# Shaping a minibinder against a Pseudomonas DUF2845 protein

The target is a DUF2845 domain-containing protein from an unclassified Pseudomonas, and the sequence used here may be one domain of it.

Target sequence: MKNVRTRIAIVLGLMASTGLAHADTLRCGSQLISEGDRMFEVQQKCGQPVSQDIIGYKETVNHFRQVDQVQVQEWIYGPNNGMYQYLRFEGGKLVEINSKRGK

The site runs from a largely hydrophobic helix near the target's N-terminus, through a loop, to strands bearing two arginines and a methionine. The binder has 85 residues and meets this surface with two helices.

Starting binder: HMIEKILSILRKISHKIFRYIIRRLERLADFYDQEMGRYEDSDSEEAEKYKDYLFERYKATNKAISALAELDKKVQIAFLILIYA

The two are predicted to dock like this:
């Protein structure tokens, strides 16, 4: 059933959800990566990093309120015109992009 | 009927406008990137301050591009809801 009032209400709710949820981003050519992207997606968009290390493990609470461990990796891209990009992955998901000039 | 057809045309126009603005911002980000490259070997205090300025502009421009891409996506979904749902 197509109800115009319902459609308008859903659209208004969608627009209201636009908040400040936008995270740091990195452009690789014309492609954007952002927080939440998986390692495979980043590799396809940006290619191989110059450095890729497991730097630790982080404890988290799963759906069942149990302590769980996820792997923490750091990927480094650069230099590009003096810029380096430091990407932090937790459990295979990009959680942080830190852009720096110089090392 | 006619309204859905008009909305479909407006949806496509909206996407083209978003893409145009994003392409202009991408060119601006590329300018900041290239300008930093031009002064990469310059170590003076003035050059370092300029490169810091360019770097902040570059980051801000990329955030703007990403925000606009997300907004375009939401607007596209909104149009499709109005047309088909």

All structures and binding effects here are computed, and none of these binders has been made or tested. Each mutant is built on the baseline, the best design so far, and compared with it. Replacements carry forward only when a mutant becomes the new baseline.

## A29R and I83L

What happens with arginine at position 29 in helix 1 and leucine at 83 in helix 2?

Prediction: The modelled interface deteriorates sharply, leaving no reliable binding arrangement. Binder A29 originally grazes target R27, while I83 has no consistent partner. Repulsion between arginines is plausible, but the two replacements cannot be judged separately.

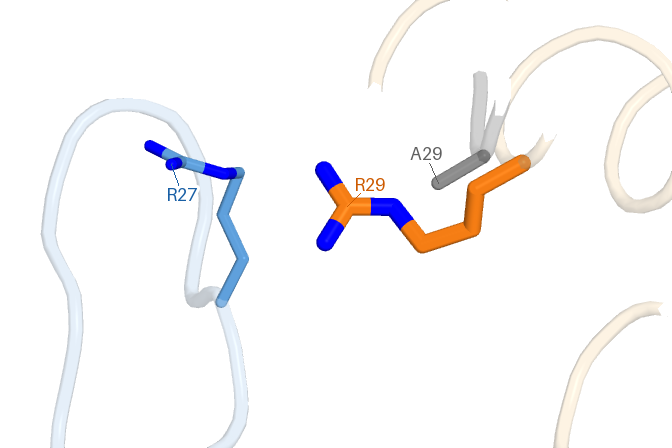
A29R beside target R27, with the old side chain gray, the new one orange and the target blue. These views use one predicted model apiece and draw its polar contacts as dashes; the description keeps to bonds found in a majority of the models.

## N62A

Can alanine stand in for asparagine midway along helix 2?

Prediction: The replacement is highly damaging. Binder N62 rests against target R27, whereas alanine only skims T25 and R27. The salt bridge from binder K63 to target D24 also disappears. Alanine may be too short to support this region.

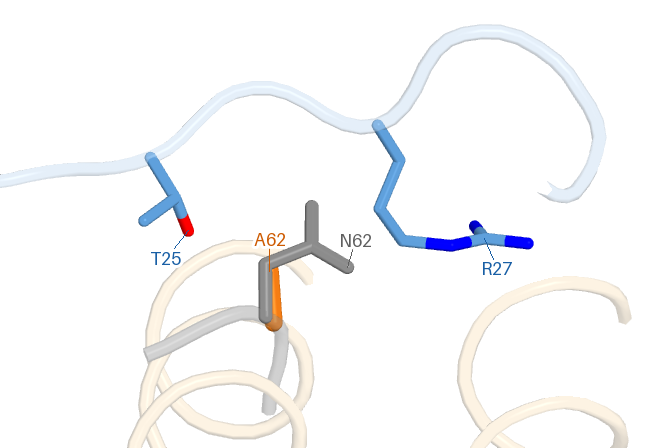
N62A with target T25 and R27.

## F55L

How does leucine compare with phenylalanine at position 55 of helix 2?

Prediction: The modelled interface deteriorates. Both side chains lie against target M83, S99, K100 and R101, and contacts elsewhere are both gained and lost. A broad aromatic ring probably covers this patch better than a smaller, branched chain.

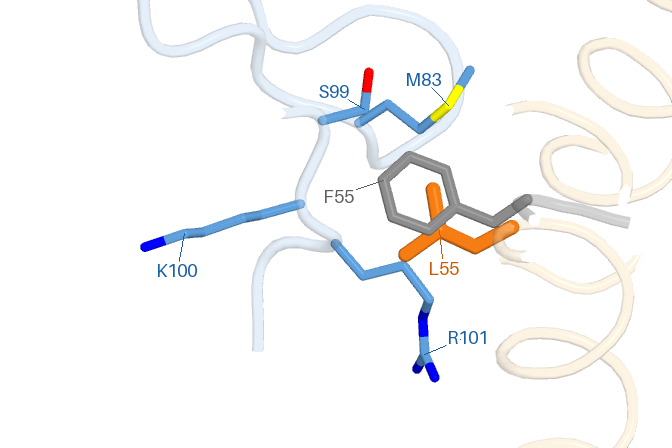
F55L with target M83, S99, K100 and R101.

## A78V

What does a bulkier residue do at position 78, late in helix 2?

Prediction: Valine is tolerated, without a gain. Like alanine, it meets V11 on the target's hydrophobic helix. Binder K74 and L82 lose some contacts, which may offset any benefit from the extra nonpolar surface.

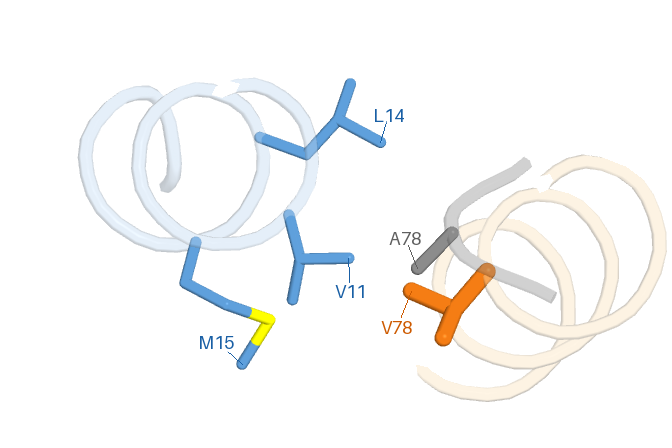
A78V with target V11, L14 and M15.

## A85W

Does tryptophan at the binder's C-terminus make a difference?

Prediction: The modelled interface holds about level. Alanine only brushes target M1, K2 and R7. Tryptophan leans on target I10 and gains a backbone hydrogen bond to R7, but these additions bring no clear advantage.

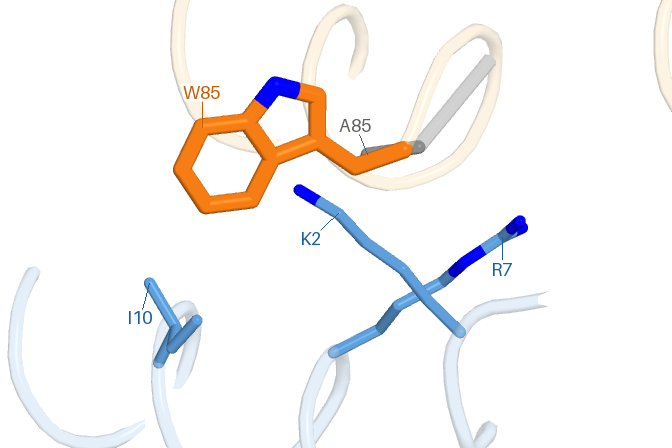
A85W with target K2, R7 and I10.

## I65F

How does an aromatic ring fare at position 65 in helix 2?

Prediction: It is damaging. Isoleucine and phenylalanine both contact target L32, but the mutant loses the salt bridge between binder K63 and target D24. The larger ring may nudge the helix out of its preferred position.

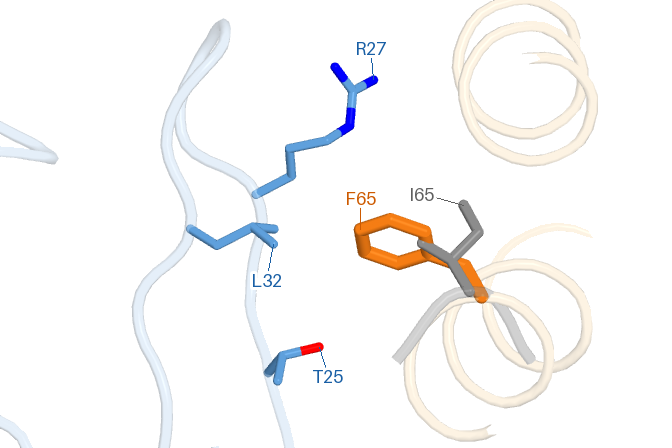
I65F with target T25, R27 and L32.

## A29V and E48K

What follows from pairing valine at 29 in helix 1 with lysine at 48 in helix 2?

Prediction: The pair is severely damaging, and the binder can no longer be placed with confidence. In the baseline, A29 lightly touches target R27 and E48 forms a salt bridge with target R101. Reversing that charge is a likely cause, though valine could contribute.

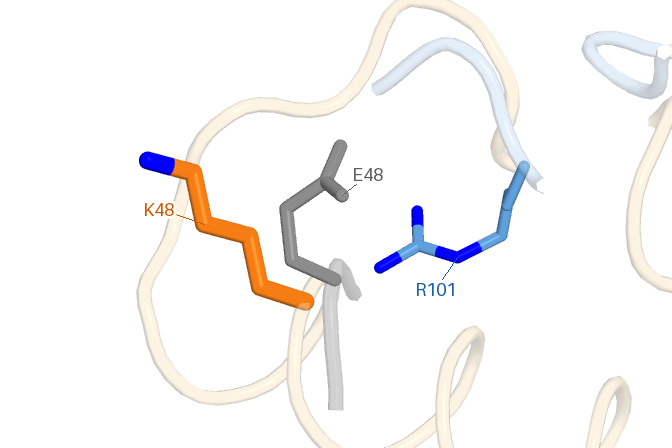
E48K with target R101.

## E48S

What if position 48 alone changes, to a small, neutral serine?

Prediction: The modelled interface deteriorates greatly, and no dependable complex emerges. Serine has neither the charge nor the reach to reproduce glutamate's salt bridge with target R101, suggesting that this pairing helps position the binder.

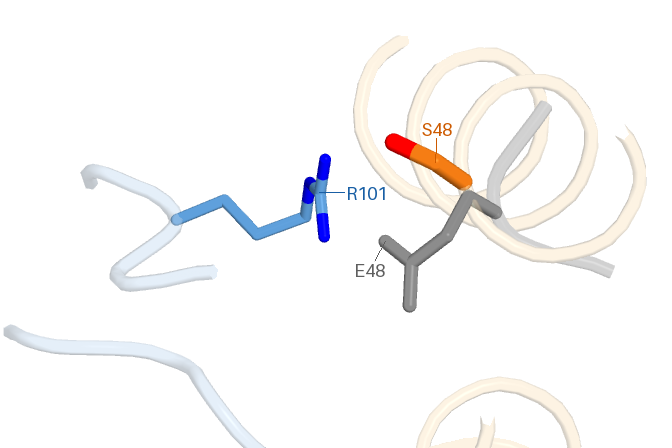
E48S with target R101.

## A85G

Does it matter if the terminal alanine becomes glycine?

Prediction: The replacement is tolerated. Alanine's contacts are already faint, and glycine keeps a glancing touch on target R7. The missing methyl group apparently contributes little.

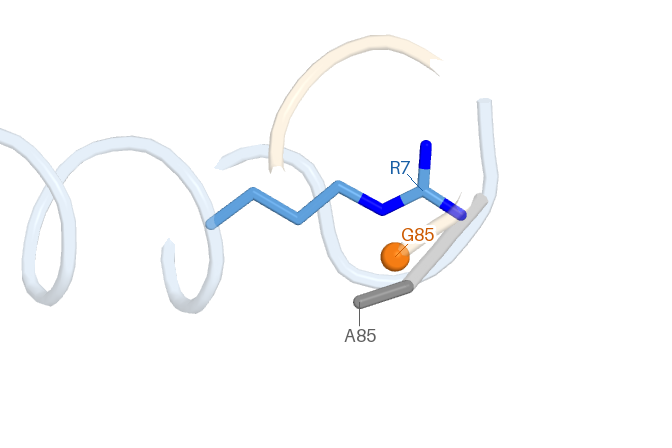
A85G with target R7.

## K51E

What comes of reversing the charge at position 51 in helix 2?

Prediction: The reversal is highly damaging, with no trustworthy bound arrangement. Binder K51 lies against target R101 despite their shared positive charge, so glutamate looks attractive on paper. The contacts do not explain the result, although another acid beside binder E48 and D52 might upset the local charge balance.

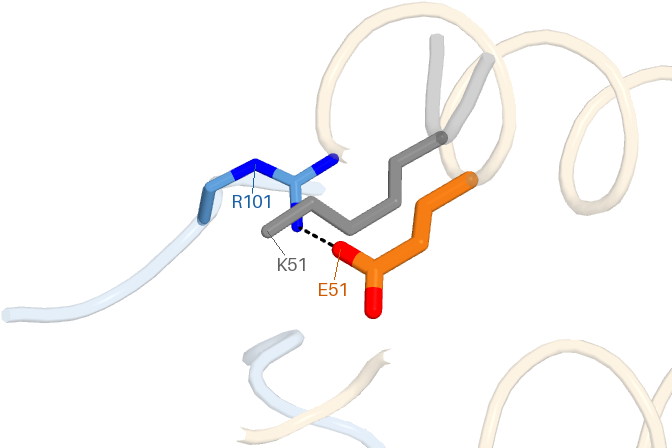
K51E with target R101.

## E48F

Can a large aromatic side chain take glutamate's place at 48?

Prediction: The modelled interface deteriorates steeply, and the binder's placement becomes uncertain. Rings can stack against arginine, but phenylalanine does not appear to make up for the salt bridge to target R101. Together with serine, it points to a need for negative charge here.

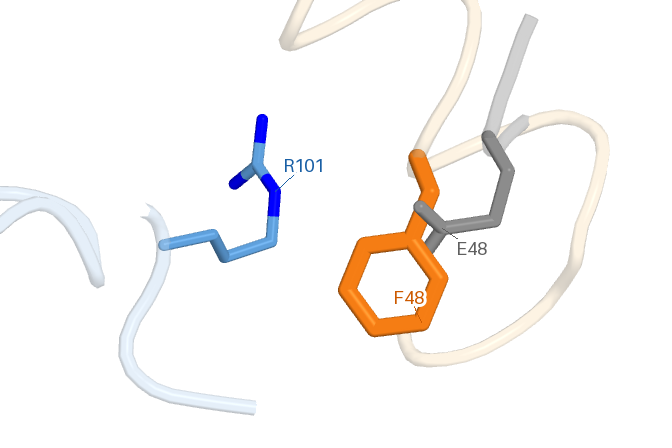
E48F with target R101.

## A85P

How does the C-terminus respond to a rigid proline?

Prediction: The modelled interface is about as good as before. Proline, like alanine, only grazes target R7, while binder I65 picks up a contact with target R27. Restricting the backbone probably matters little at the end of the chain.

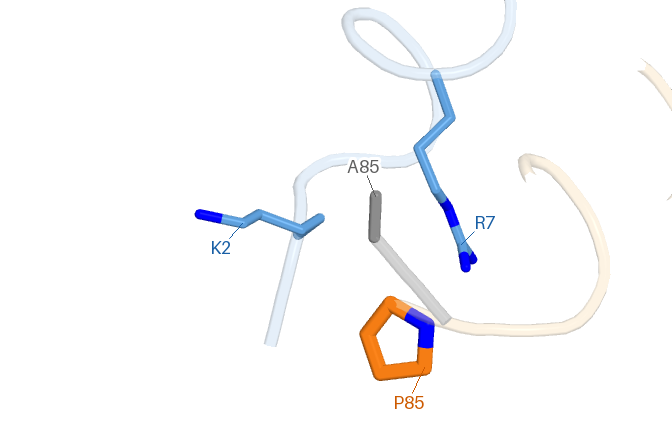
A85P with target K2 and R7.

## E40I

What does isoleucine do in the loop between the binder's helices?

Prediction: The modelled interface improves, and this mutant becomes the baseline. Glutamate sits against target N81 and hydrogen-bonds to the backbone of target G82. Isoleucine keeps only the N81 contact. A nonpolar side chain may be cheaper to shield from water than a charged one, outweighing the lost bond.

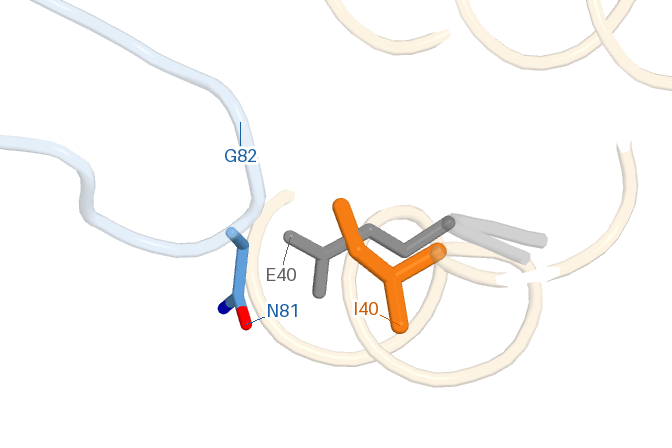
E40I with target N81 and G82.

## N62K and E70A

With I40 in place, what is the effect of lysine at 62 and alanine at 70, both in helix 2?

Prediction: The combination is advantageous, and both replacements join the baseline. Binder N62, by now hydrogen-bonded to target R27, gives way to a lysine that bonds with target T25, including its backbone. Binder E70 has no stable partner, whereas alanine nestles against target L20, A21 and H22.

Binder S66 also gains hydrogen bonds to target A23 and D24, though some packing elsewhere is lost, including that of I40 on target N81. Lysine's reach and alanine's small size may let this stretch of the target settle closer, but neither can be credited alone.

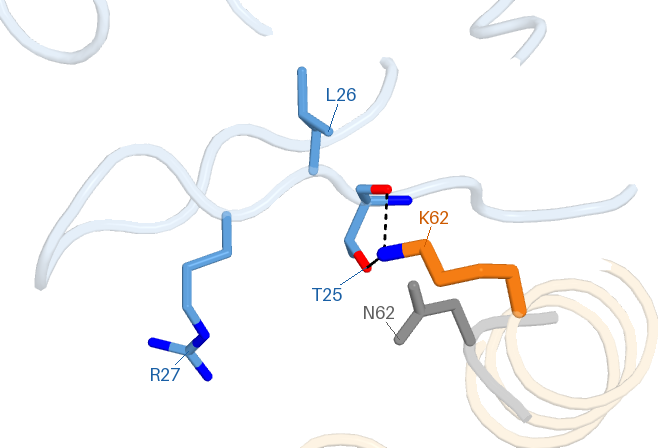
N62K with target T25, L26 and R27.

## E26K

How does helix 1 take a switch from acid to base at position 26?

Prediction: The modelled interface deteriorates badly. Glutamate hydrogen-bonds to target T25, while lysine makes only marginal contact with T25 and L32. Binder K62 also loses a bond to T25. Positive charge is probably unwelcome so near target R27 and binder K62.

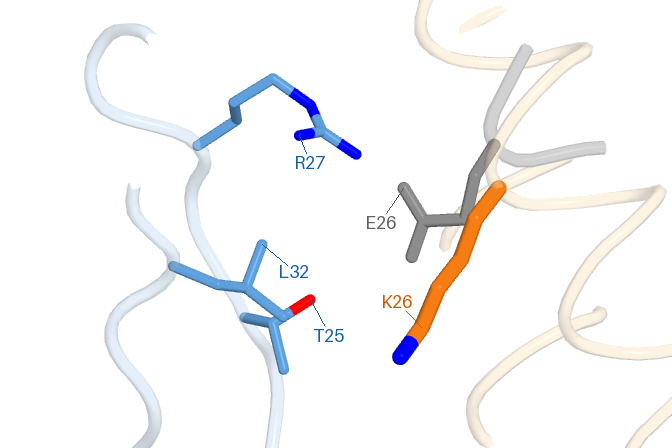
E26K with target T25, R27 and L32.

## D33E

What if the acid at position 33 of helix 1 grows by one carbon?

Prediction: The replacement is advantageous and enters the baseline. Both acids hydrogen-bond to target N81 and touch target M83. Glutamate trades a backbone hydrogen bond with N81 for packing against that residue. Its extra reach may give a more comfortable fit, even though binder K62 and K74 shed some contacts.

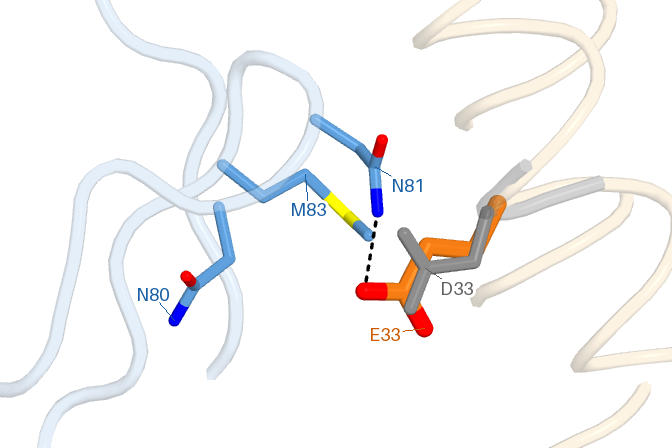
D33E with target N80, N81 and M83.

## F55A

What happens when position 55 is trimmed to alanine?

Prediction: The modelled interface deteriorates. Phenylalanine spans target M83, S99, K100 and R101, while alanine holds no lasting contact. Binder E33 and M36 lose contacts too. As with leucine, the result suggests that this patch favors the full ring.

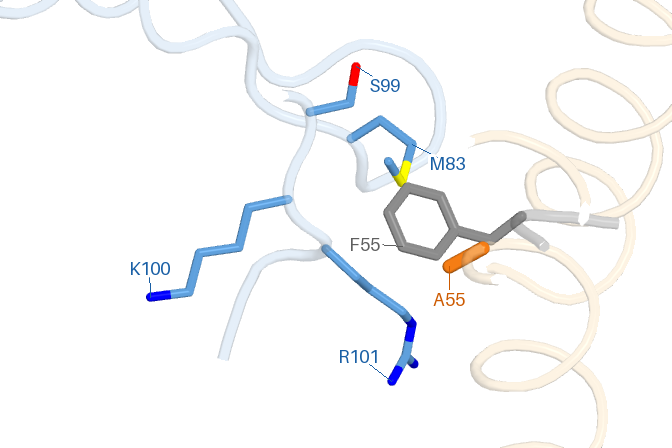
F55A with target M83, S99, K100 and R101.

## K74R

Is arginine interchangeable with lysine at position 74 in helix 2?

Prediction: It is tolerated, but the baseline keeps lysine. Lysine hydrogen-bonds to the backbone of target L14 and S17 and touches L20. Arginine instead lies against target M15 and T18, apparently an even exchange between two long, basic side chains.

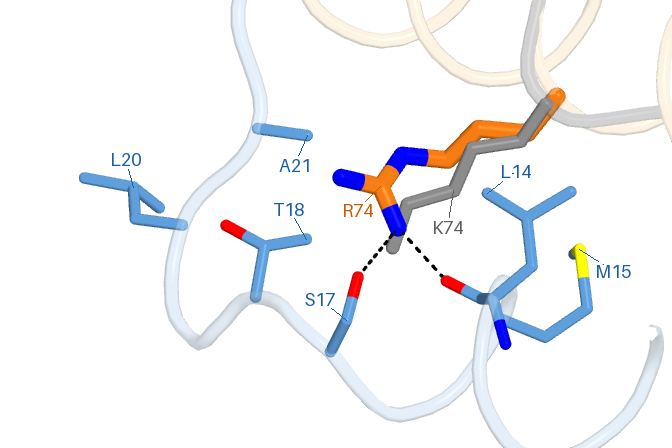
K74R with target L14, M15, S17, T18 and L20.

## A70Y and L82V

How does helix 2 fare with a larger residue at 70 and a smaller one at 82?

Prediction: Together they are damaging. Alanine contacts target L20, A21 and H22, but tyrosine keeps only A21. Valine retains leucine's backbone hydrogen bond to target R7 while losing its packing against R7 and V11. Either loss could be responsible.

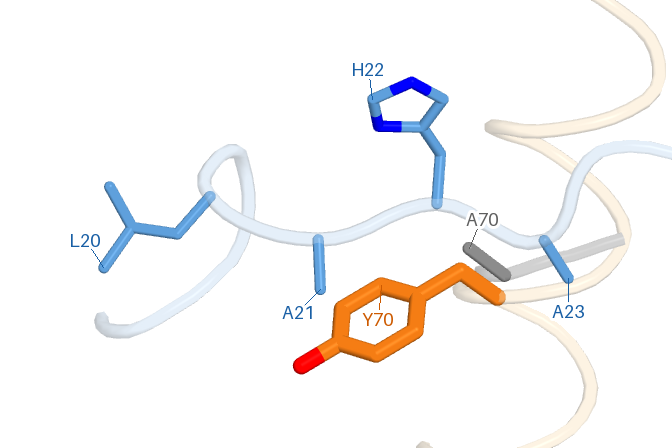
A70Y with target L20, A21, H22 and A23.

## The resulting design

The best design carries E40I, N62K, E70A and D33E. Its modelled interface is far better than the starting one and is predicted with confidence.

Final binder: HMIEKILSILRKISHKIFRYIIRRLERLADFYEQEMGRYIDSDSEEAEKYKDYLFERYKATKKAISALAALDKKVQIAFLILIYA

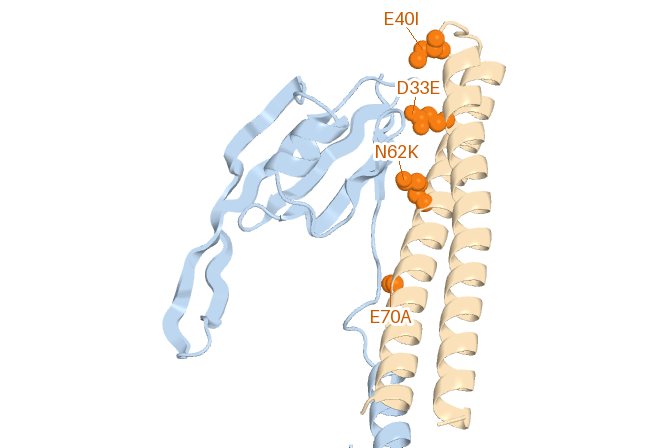
The whole final complex, with the target pale blue, the binder pale orange and the side chains that differ from the start as orange spheres.

## What this target wants from a binder

The predictions favor acids facing the arginines on the target's strands. Binder E26 and D30 pair with target R27, and binder E48 and D52 with target R101. Beside them, binder F55, M36 and Y58 cover target M83, with phenylalanine preferred at 55. Near target N81, glutamate is favored over aspartate at binder position 33, and isoleucine over glutamate at 40, although I40 has no steady contact in the final model.

Along helix 2, the favored combination is a long hydrogen-bond donor at 62, reaching the backbone of target T25, and a small residue at 70 against target L20 to H22. Binder S66 bonds to the target between them. Lysine or arginine serves at 74, and nonpolar binder residues I77, A78, I81 and L82 line the target's helix. Binder position 85 accepts every replacement tried.

The predictions argue against removing the acid at binder position 48, reversing the charge at 26 or 51, shrinking 55 or 62, and placing phenylalanine at 65. Larger residues at 29 or 70 and valine at 82 also deserve caution, though they appear only in double mutants.